# Minibinder design against a Sutterellaceae antidote protein

The target was the addiction module antidote protein from Sutterellaceae.

Target sequence: MSNEKLSYKGYEGSVEVSPDGRFTGKVLDIRCGLIYEGLTLVELQDAFQSVIDAYLDYCSNESIRAEKPSSFPDVLNTKLCKPYDAVDFLESKEDYALYLQSCFEEDPGDGSLIKSAILDIAKAKGMAEVARESGLTREGLYKALGPAGNPKFGTVTKILSALGIELRPIVAPQIKTA

Starting binder: QYYMPDPNKPGITAQDYVLAYEEILKDFPNDELLQEALQRYQEAADNGASEEEVKAIAEEYKYVHFKAYARSR

Predicted starting complex, target first:
């Protein structure tokens, strides 16, 4: 098997010697015929990268989705990722409202996701501060919002006020159900 | 559990976000907001978007980001 392949931005390219001694190649595993050449291997690699960049620029300018080879990266680079945790992304009161809204929409109907979201937001703002402003102890706040908690609605409204969040009714979309 | 690009790491590309959103969409294939976000990141990946452009897209789509998290619960 040949080990002489070029790689750039997820594309692979061949390396071949033409009859006149120049290096040539084509981008592999795509139907678009992208070819490149050079007098040296360094020039060939530069030409490969240039043809990929030109192809991508062309697709952008024409609003065409660039063809990707079957070998294109299809696995997350875990060195650049972390587990998704909403608390790490809650930086402003606007974020709190957006997150809570998302959880209202996705809640299965028993309030469990909404309660979990309020806990996440309280952690992001500061549990001690939220407890103080809502009239709870820190332990009381954790118990109210924890998995076994069943806080009274009055308690929930005090906590939301401490988070700077107001609930407003809206008319639900009319949906026929079976 | 889903993974997302860490905004504190250098070298994050639009393709990193494409792969993250594709995993989520396997579980929610008809969600129009997740599809819109994926398409936006796919266009950025196809165009070789800069790291700064990728970060701007991530900020624009923060609501969808939270929606994806909520669904993972």
């Amino acid at each position: 098997m040949s080990n002489e392949k070029l790689s750039y931005k997820g594309y692979e390219g061949s390396v071949e010697v033409s009859p006149d001694g120049r290096f040539t190649g084509k981008v592999l595993d795509i139907r678009c015929g992208l070819i490149y050449e050079g007098l040296t291997l360094v020039e060939l690699q530069d030409a490969f990268q240039s043809v990929i960049d030109a192809y991508l620029d062309y697709c952008s300018n024409e609003s065409i989705r660039a063809e990707k080879p079957s070998s294109f990266p299809d696995v997350l680079n875990t060195k650049l990722c972390k587990p998704y945790d909403a608390v790490d992304f809650l930086e402003s009161k606007e974020d709190y409202a957006l997150y809570l809204q998302s959880c209202f929409e996705e809640d299965p109907g028993d309030g469990s996701l909404i309660k979990s979201a309020i806990l996440d937001i309280a952690k992001a703002k500061g549990m001690a501060e939220v407890a103080r402003e809502s009239g709870l102890t820190r332990e009381g706040l954790y118990k109210a919002l924890g998995p076994a908690g069943n806080p009274k609605f009055g308690t929930v409204t005090k906590i939301l006020s401490a988070l700077g969040i107001e609930l407003r009714p809206i008319v639900a979309p009319q949906i026929k159900t079976a | 559990q889903y993974y997302m690009p860490d905004p504190n790491k250098p070298g994050i590309t639009a393709q990193d976000y494409v792969l993250a959103y594709e995993e989520i969409l396997k579980d929610f294939p008809n969600d129009e907001l997740l599809q819109e976000a994926l398409q936006r990141y796919q266009e950025a990946a196809d165009n070789g978007a800069s790291e700064e452009e990728v970060k701007a897209i991530a900020e624009e789509y923060k609501y969808v980001h939270f929606k994806a998290y909520a669904r993972s619960r």

All structures and changes in binding described here were predicted by computation, and none was measured.

## The helical face and outlying contacts

Step 1 combined D6N and A70I. Binder Asp6, in a loop, had a backbone hydrogen bond with target Leu80 and a salt bridge with Lys82, while binder Ala70, in helix 3, sat against target Ser102, Cys103 and Glu106. The pair was predicted to be tolerated, and the starting design remained the reference, the best so far and the basis for further edits. Asn6 gave up both bonds, and Ile70 reached target Tyr99 and Leu113 as well. Neither difference seemed to matter much.

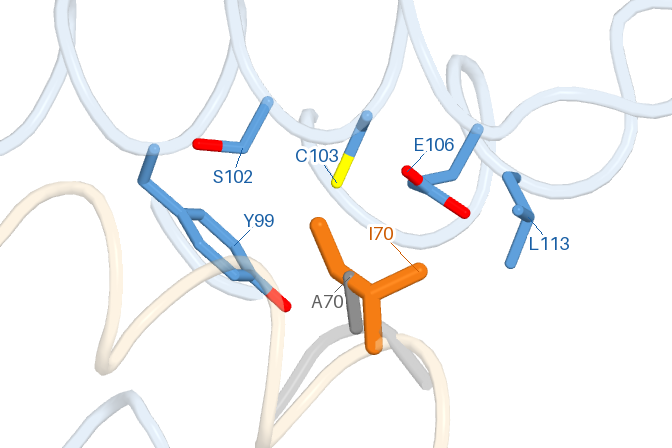
A70I, with the old side chain in gray, the new one in orange, and target Tyr99, Ser102, Cys103, Glu106 and Leu113 in blue. The close-ups each come from a single predicted structure, whose polar contacts are dashed; the text follows the consensus of the predictions, so the two can differ.

Step 2 paired G11L, at a loop glycine that grazed target Leu80, with A70H, at the alanine facing target Ser102, Cys103 and Glu106. Computed binding went down, and the reference stood. The complex could not be modelled reliably, so neither edit could be singled out.

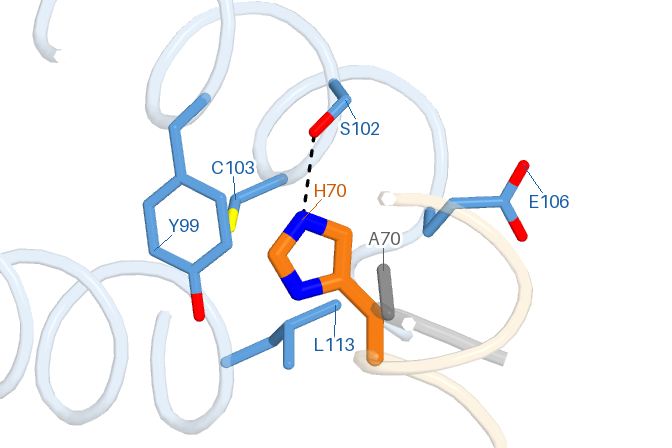
A70H beside target Ser102, Cys103 and Glu106.

Step 3, D46F, replaced a helix 2 aspartate that formed a salt bridge with target Lys68. The predicted effect was neutral, and the edit was not kept. Phe46 lay against the same lysine, suggesting that the charge pair was dispensable or that nonpolar contact made up for it.

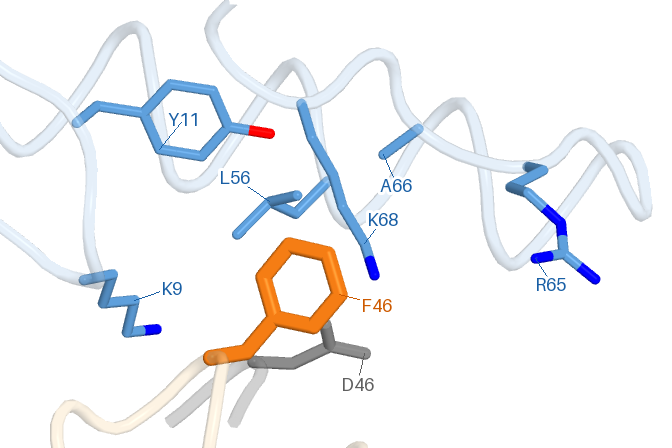
D46F with target Lys68, Arg65 and Ala66.

In step 4, Y69W enlarged a helix 3 residue that touched target Tyr84, Asp85, Ala86 and Tyr99. Computed binding held steady, so Tyr69 stayed. Tryptophan kept those neighbours and added a hydrogen bond to target Tyr99. Either aromatic side chain apparently covered this patch adequately.

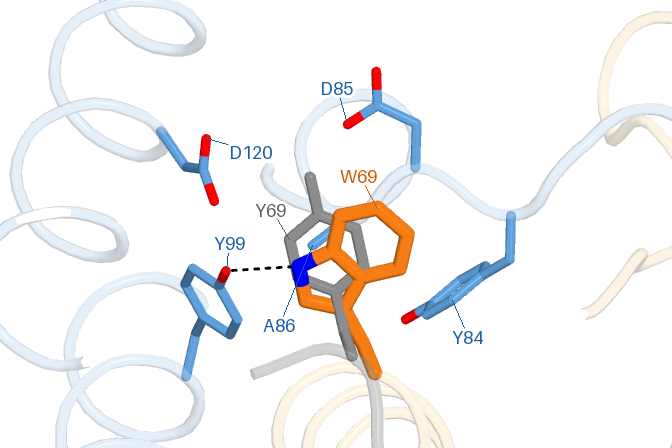
Y69W among target Tyr84, Asp85, Ala86 and Tyr99.

Step 5 made A70I alone, where alanine met target Ser102, Cys103 and Glu106. It was predicted to be tolerated, without displacing the reference. Ile70 added contact with target Tyr99, but binder Arg71 and Arg73 stopped resting on target Glu106 and Leu113, respectively. Gains and losses may have cancelled.

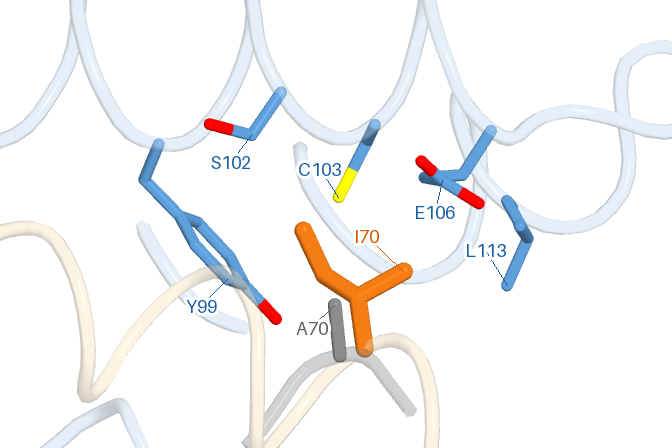
A70I facing target Tyr99, Ser102, Cys103 and Glu106.

## The N-terminal strand and helix 1

Step 6, Y3F, removed the hydroxyl from a strand residue lying along target Lys82 and Pro83. Predicted binding was about the same, and Tyr3 was retained. Phenylalanine made the same contacts, which implied that they depended on the ring.

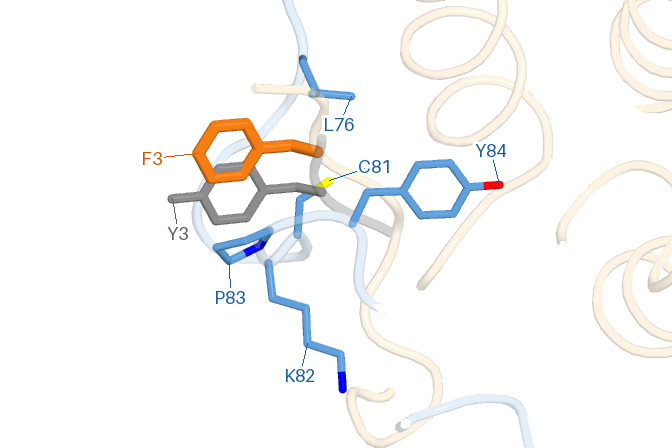
Y3F next to target Cys81, Lys82 and Pro83.

Step 7 introduced A20V in helix 1, where alanine only brushed target Leu76. The predicted effect was positive, and this design became the reference. Val20 still made only marginal contact, but binder Tyr3 now met target Cys81 and binder Met4 met target Phe89. The larger hydrophobic side chain may have helped indirectly, by changing how the strand settled.

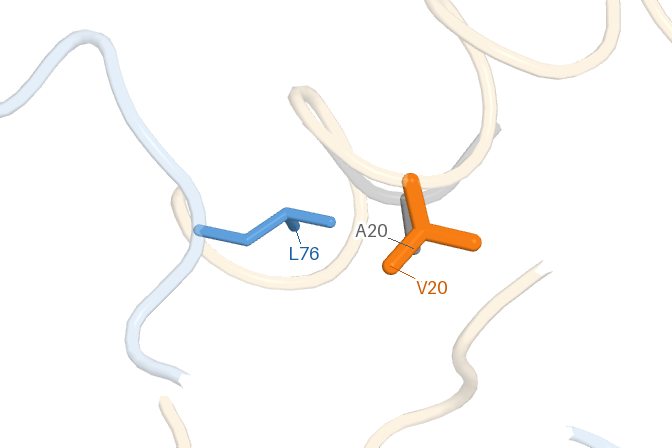
A20V near target Leu76.

In step 8, Q1P replaced the binder's first residue, which leaned on target Pro83. Computed binding was essentially unchanged, and the edit was set aside. Pro1 found no lasting partner, and binder Asp46 lost its salt bridge with target Lys68, so neither original contact appeared essential.

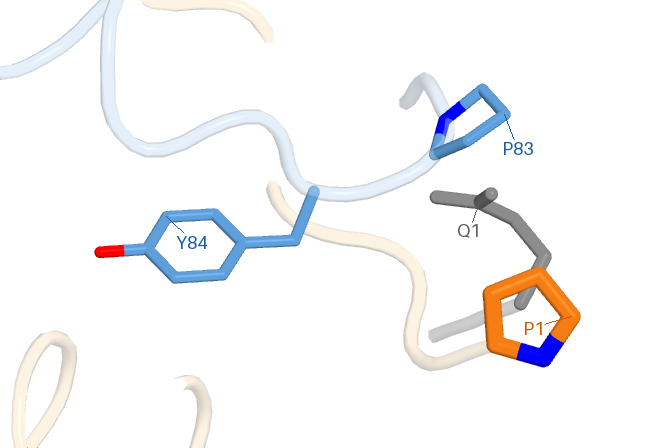
Q1P with target Pro83 and Tyr84.

## Helix 3 and the N-terminal loops

Step 9, Y63I, changed a helix 3 tyrosine that covered target Leu98 and Ser102 and hydrogen-bonded to Glu105. Predicted binding was weaker, and Tyr63 stayed. Isoleucine scarcely reached target Leu98 and Ser102, and binder Gln15 and Leu19 lost contacts with the target loop from Phe72 to Asp74. The shorter, branched side chain probably could not span the gap that the ring had filled.

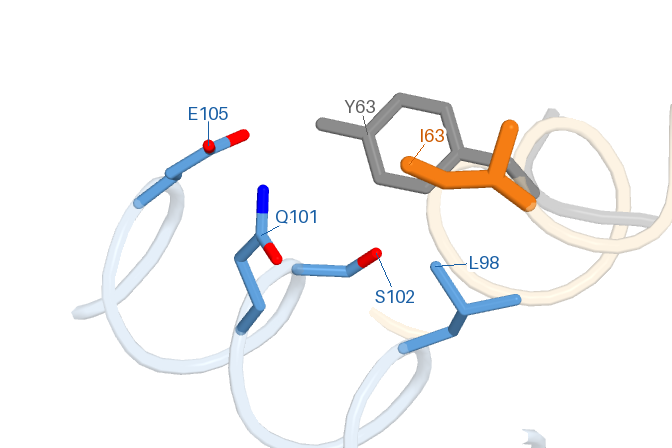
Y63I opposite target Leu98, Gln101, Ser102 and Glu105.

Step 10 joined Q1P with Y2W. Binder Gln1 touched target Pro83, and binder Tyr2 shared a backbone hydrogen bond with target Tyr84. The combination was predicted to be advantageous, and both edits entered the reference alongside A20V. Trp2 preserved the backbone bond, while Pro1 again had no stable contact. Binder Lys62 and His65 gained contact with target Phe89, although polar links from binder Asp6 to target Lys82 and binder Tyr63 to target Glu105 disappeared. Since Q1P alone had been neutral, tryptophan was the likely source of the gain, by itself or together with proline.

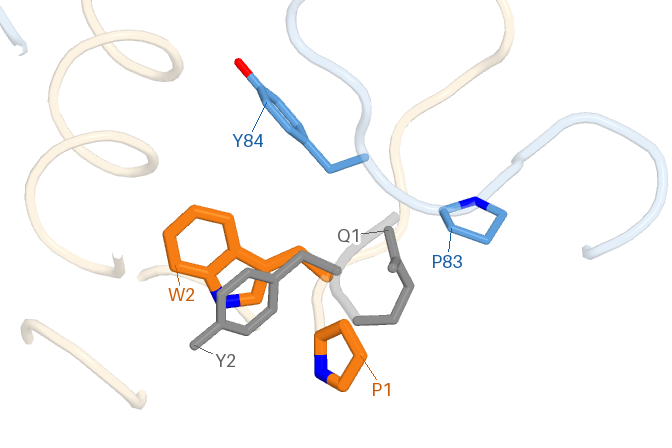
Y2W and Q1P beside target Pro83 and Tyr84.

Step 11 made D16E and A70L. Binder Asp16, in helix 1, skimmed target Leu76, Asn77 and Leu80, and binder Ala70 faced target Ser102, Cys103 and Glu106. Computed binding went down sharply, and both edits were discarded. Glu16 settled on target Leu80 and Leu70 reached target Tyr99, but binder Pro7 and Lys62 lost interactions with target Phe89. The binder may have shifted unfavorably, though the two edits' roles could not be separated.

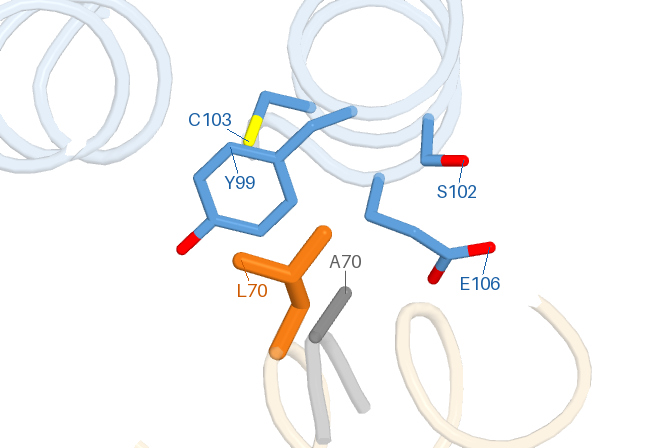
A70L with target Tyr99, Ser102, Cys103 and Glu106, the old binder superimposed on the new pose.

In step 12, K9R altered a loop lysine resting on target Leu80. The edit was predicted to be tolerated and was not carried forward. Arginine kept that contact and hydrogen-bonded to the backbone of target Lys79. Either long, positive side chain seemed to serve, perhaps because such a bond competes with water.

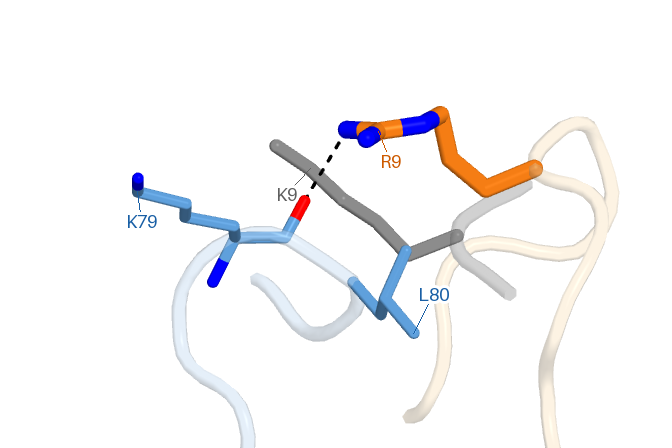
K9R alongside target Lys79 and Leu80.

Step 13, R71H, replaced a helix 3 arginine lying against target Glu106. The predicted effect was strongly negative, so the reference kept Arg71. Histidine still touched the glutamate and even hydrogen-bonded to it, but helix 1 lost contacts with target Phe72, Pro73 and Asp74. Giving up a long, positive side chain beside an acidic residue may have cost more than the new bond returned.

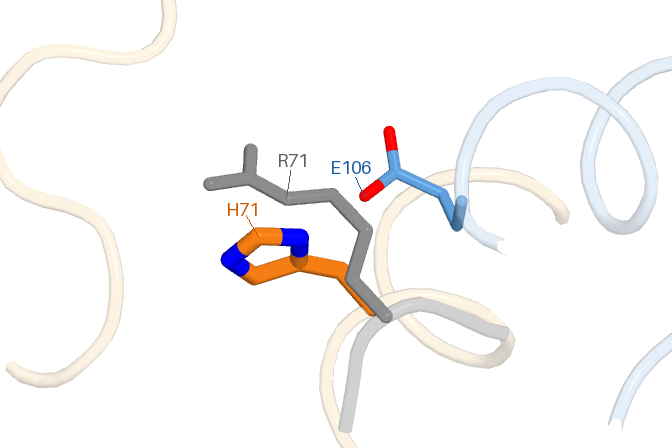
R71H and target Glu106, with the old binder overlaid on the new pose.

Step 14 combined W2M and K62Y. Binder Trp2 had its backbone bond with target Tyr84. Binder Lys62, in helix 3, formed salt bridges with target Glu91 and Asp95 and a hydrogen bond to the Phe89 backbone. The pair was predicted to be highly damaging and was dropped. Met2 kept the backbone bond, and Tyr62 hydrogen-bonded to target Asp95, but the salt bridges were gone, and binder Met4 and Pro7 left target Phe89. Lost charge pairing was a plausible cause, but neither edit was tested alone.

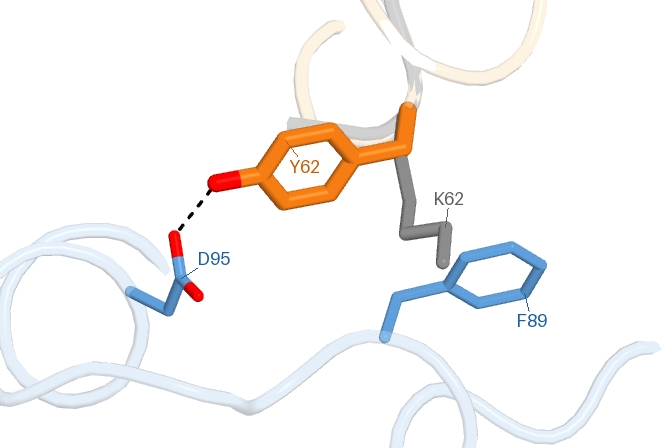
K62Y by target Phe89 and Asp95, with the old binder aligned to the new pose.

Step 15 made A70V, at the alanine touching target Ser102, Cys103 and Glu106. Predicted binding was much weaker, and Ala70 remained. Valine traded target Ser102 for Tyr99, and helix 1 lost contacts with target Phe72, Pro73 and Asp74. Size alone could not explain this, because the larger isoleucine had been tolerated in the starting design. The response may have depended on the edits adopted since then.

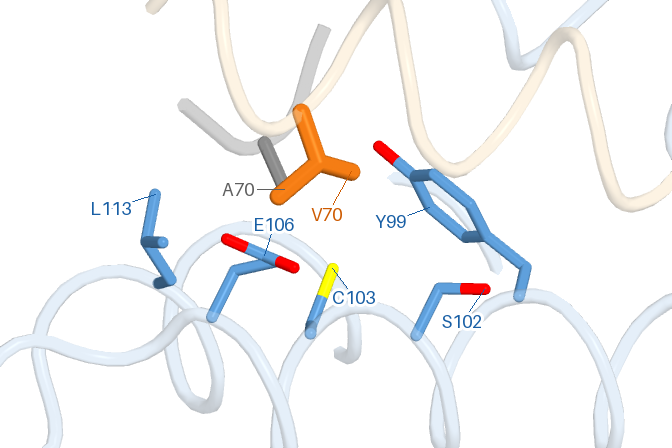
A70V amid target Tyr99, Ser102, Cys103 and Glu106.

Step 16, H65M, replaced a helix 3 histidine that hydrogen-bonded to target Tyr84 and touched both it and Phe89. Computed binding went up, making this design the reference. Met65 retained only nonpolar contact with target Tyr84. A flexible hydrophobic side chain may have suited these aromatic surroundings better, although the contacts alone did not explain the gain.

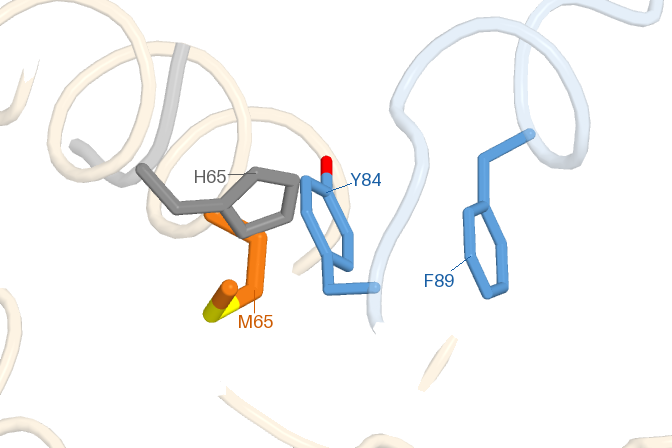
H65M next to target Tyr84 and Phe89.

## The interface as a whole

The best design carried Q1P, Y2W, A20V and H65M. Its predicted binding was far stronger than that of the starting binder, and its interface was modelled with confidence.

Final binder: PWYMPDPNKPGITAQDYVLVYEEILKDFPNDELLQEALQRYQEAADNGASEEEVKAIAEEYKYVMFKAYARSR

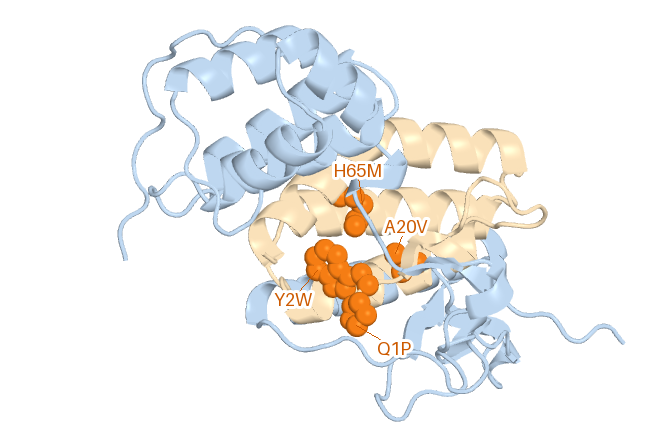
The final complex, with the target in pale blue, the binder in pale orange and side chains that differ from the start as orange spheres.

The predictions favored a binder whose residues 2 to 6 paired through their backbone with target Leu80, Lys82 and Tyr84, with tryptophan at position 2, after Pro1, and an aromatic ring at 3. In helix 1, binder Gln15, Leu19 and the preferred Val20 lined the target loop from Phe72 to Leu76.

In helix 3, they favored a hydrophobic face of binder Tyr63, Met65, Phe66 and Tyr69 over target Tyr84, Phe89, Leu98 and Tyr99. Positive side chains bordered it: binder Lys62 met target Glu91 and Asp95, binder Lys67 and Arg71 faced the target's Glu105 and Glu106 patch, and binder Arg73 paired with target Asp120. Some of these positions, including 66, 67 and 73, were never edited, so their roles rested on the models alone.

The changes to avoid were isoleucine at binder position 63, histidine at 71 and, less certainly, loss of the charge at 62. Alanine was the safest choice at 70, where no design with a larger residue improved predicted binding. An extra hydrogen bond, as at 9 or 69, was not enough to improve it either.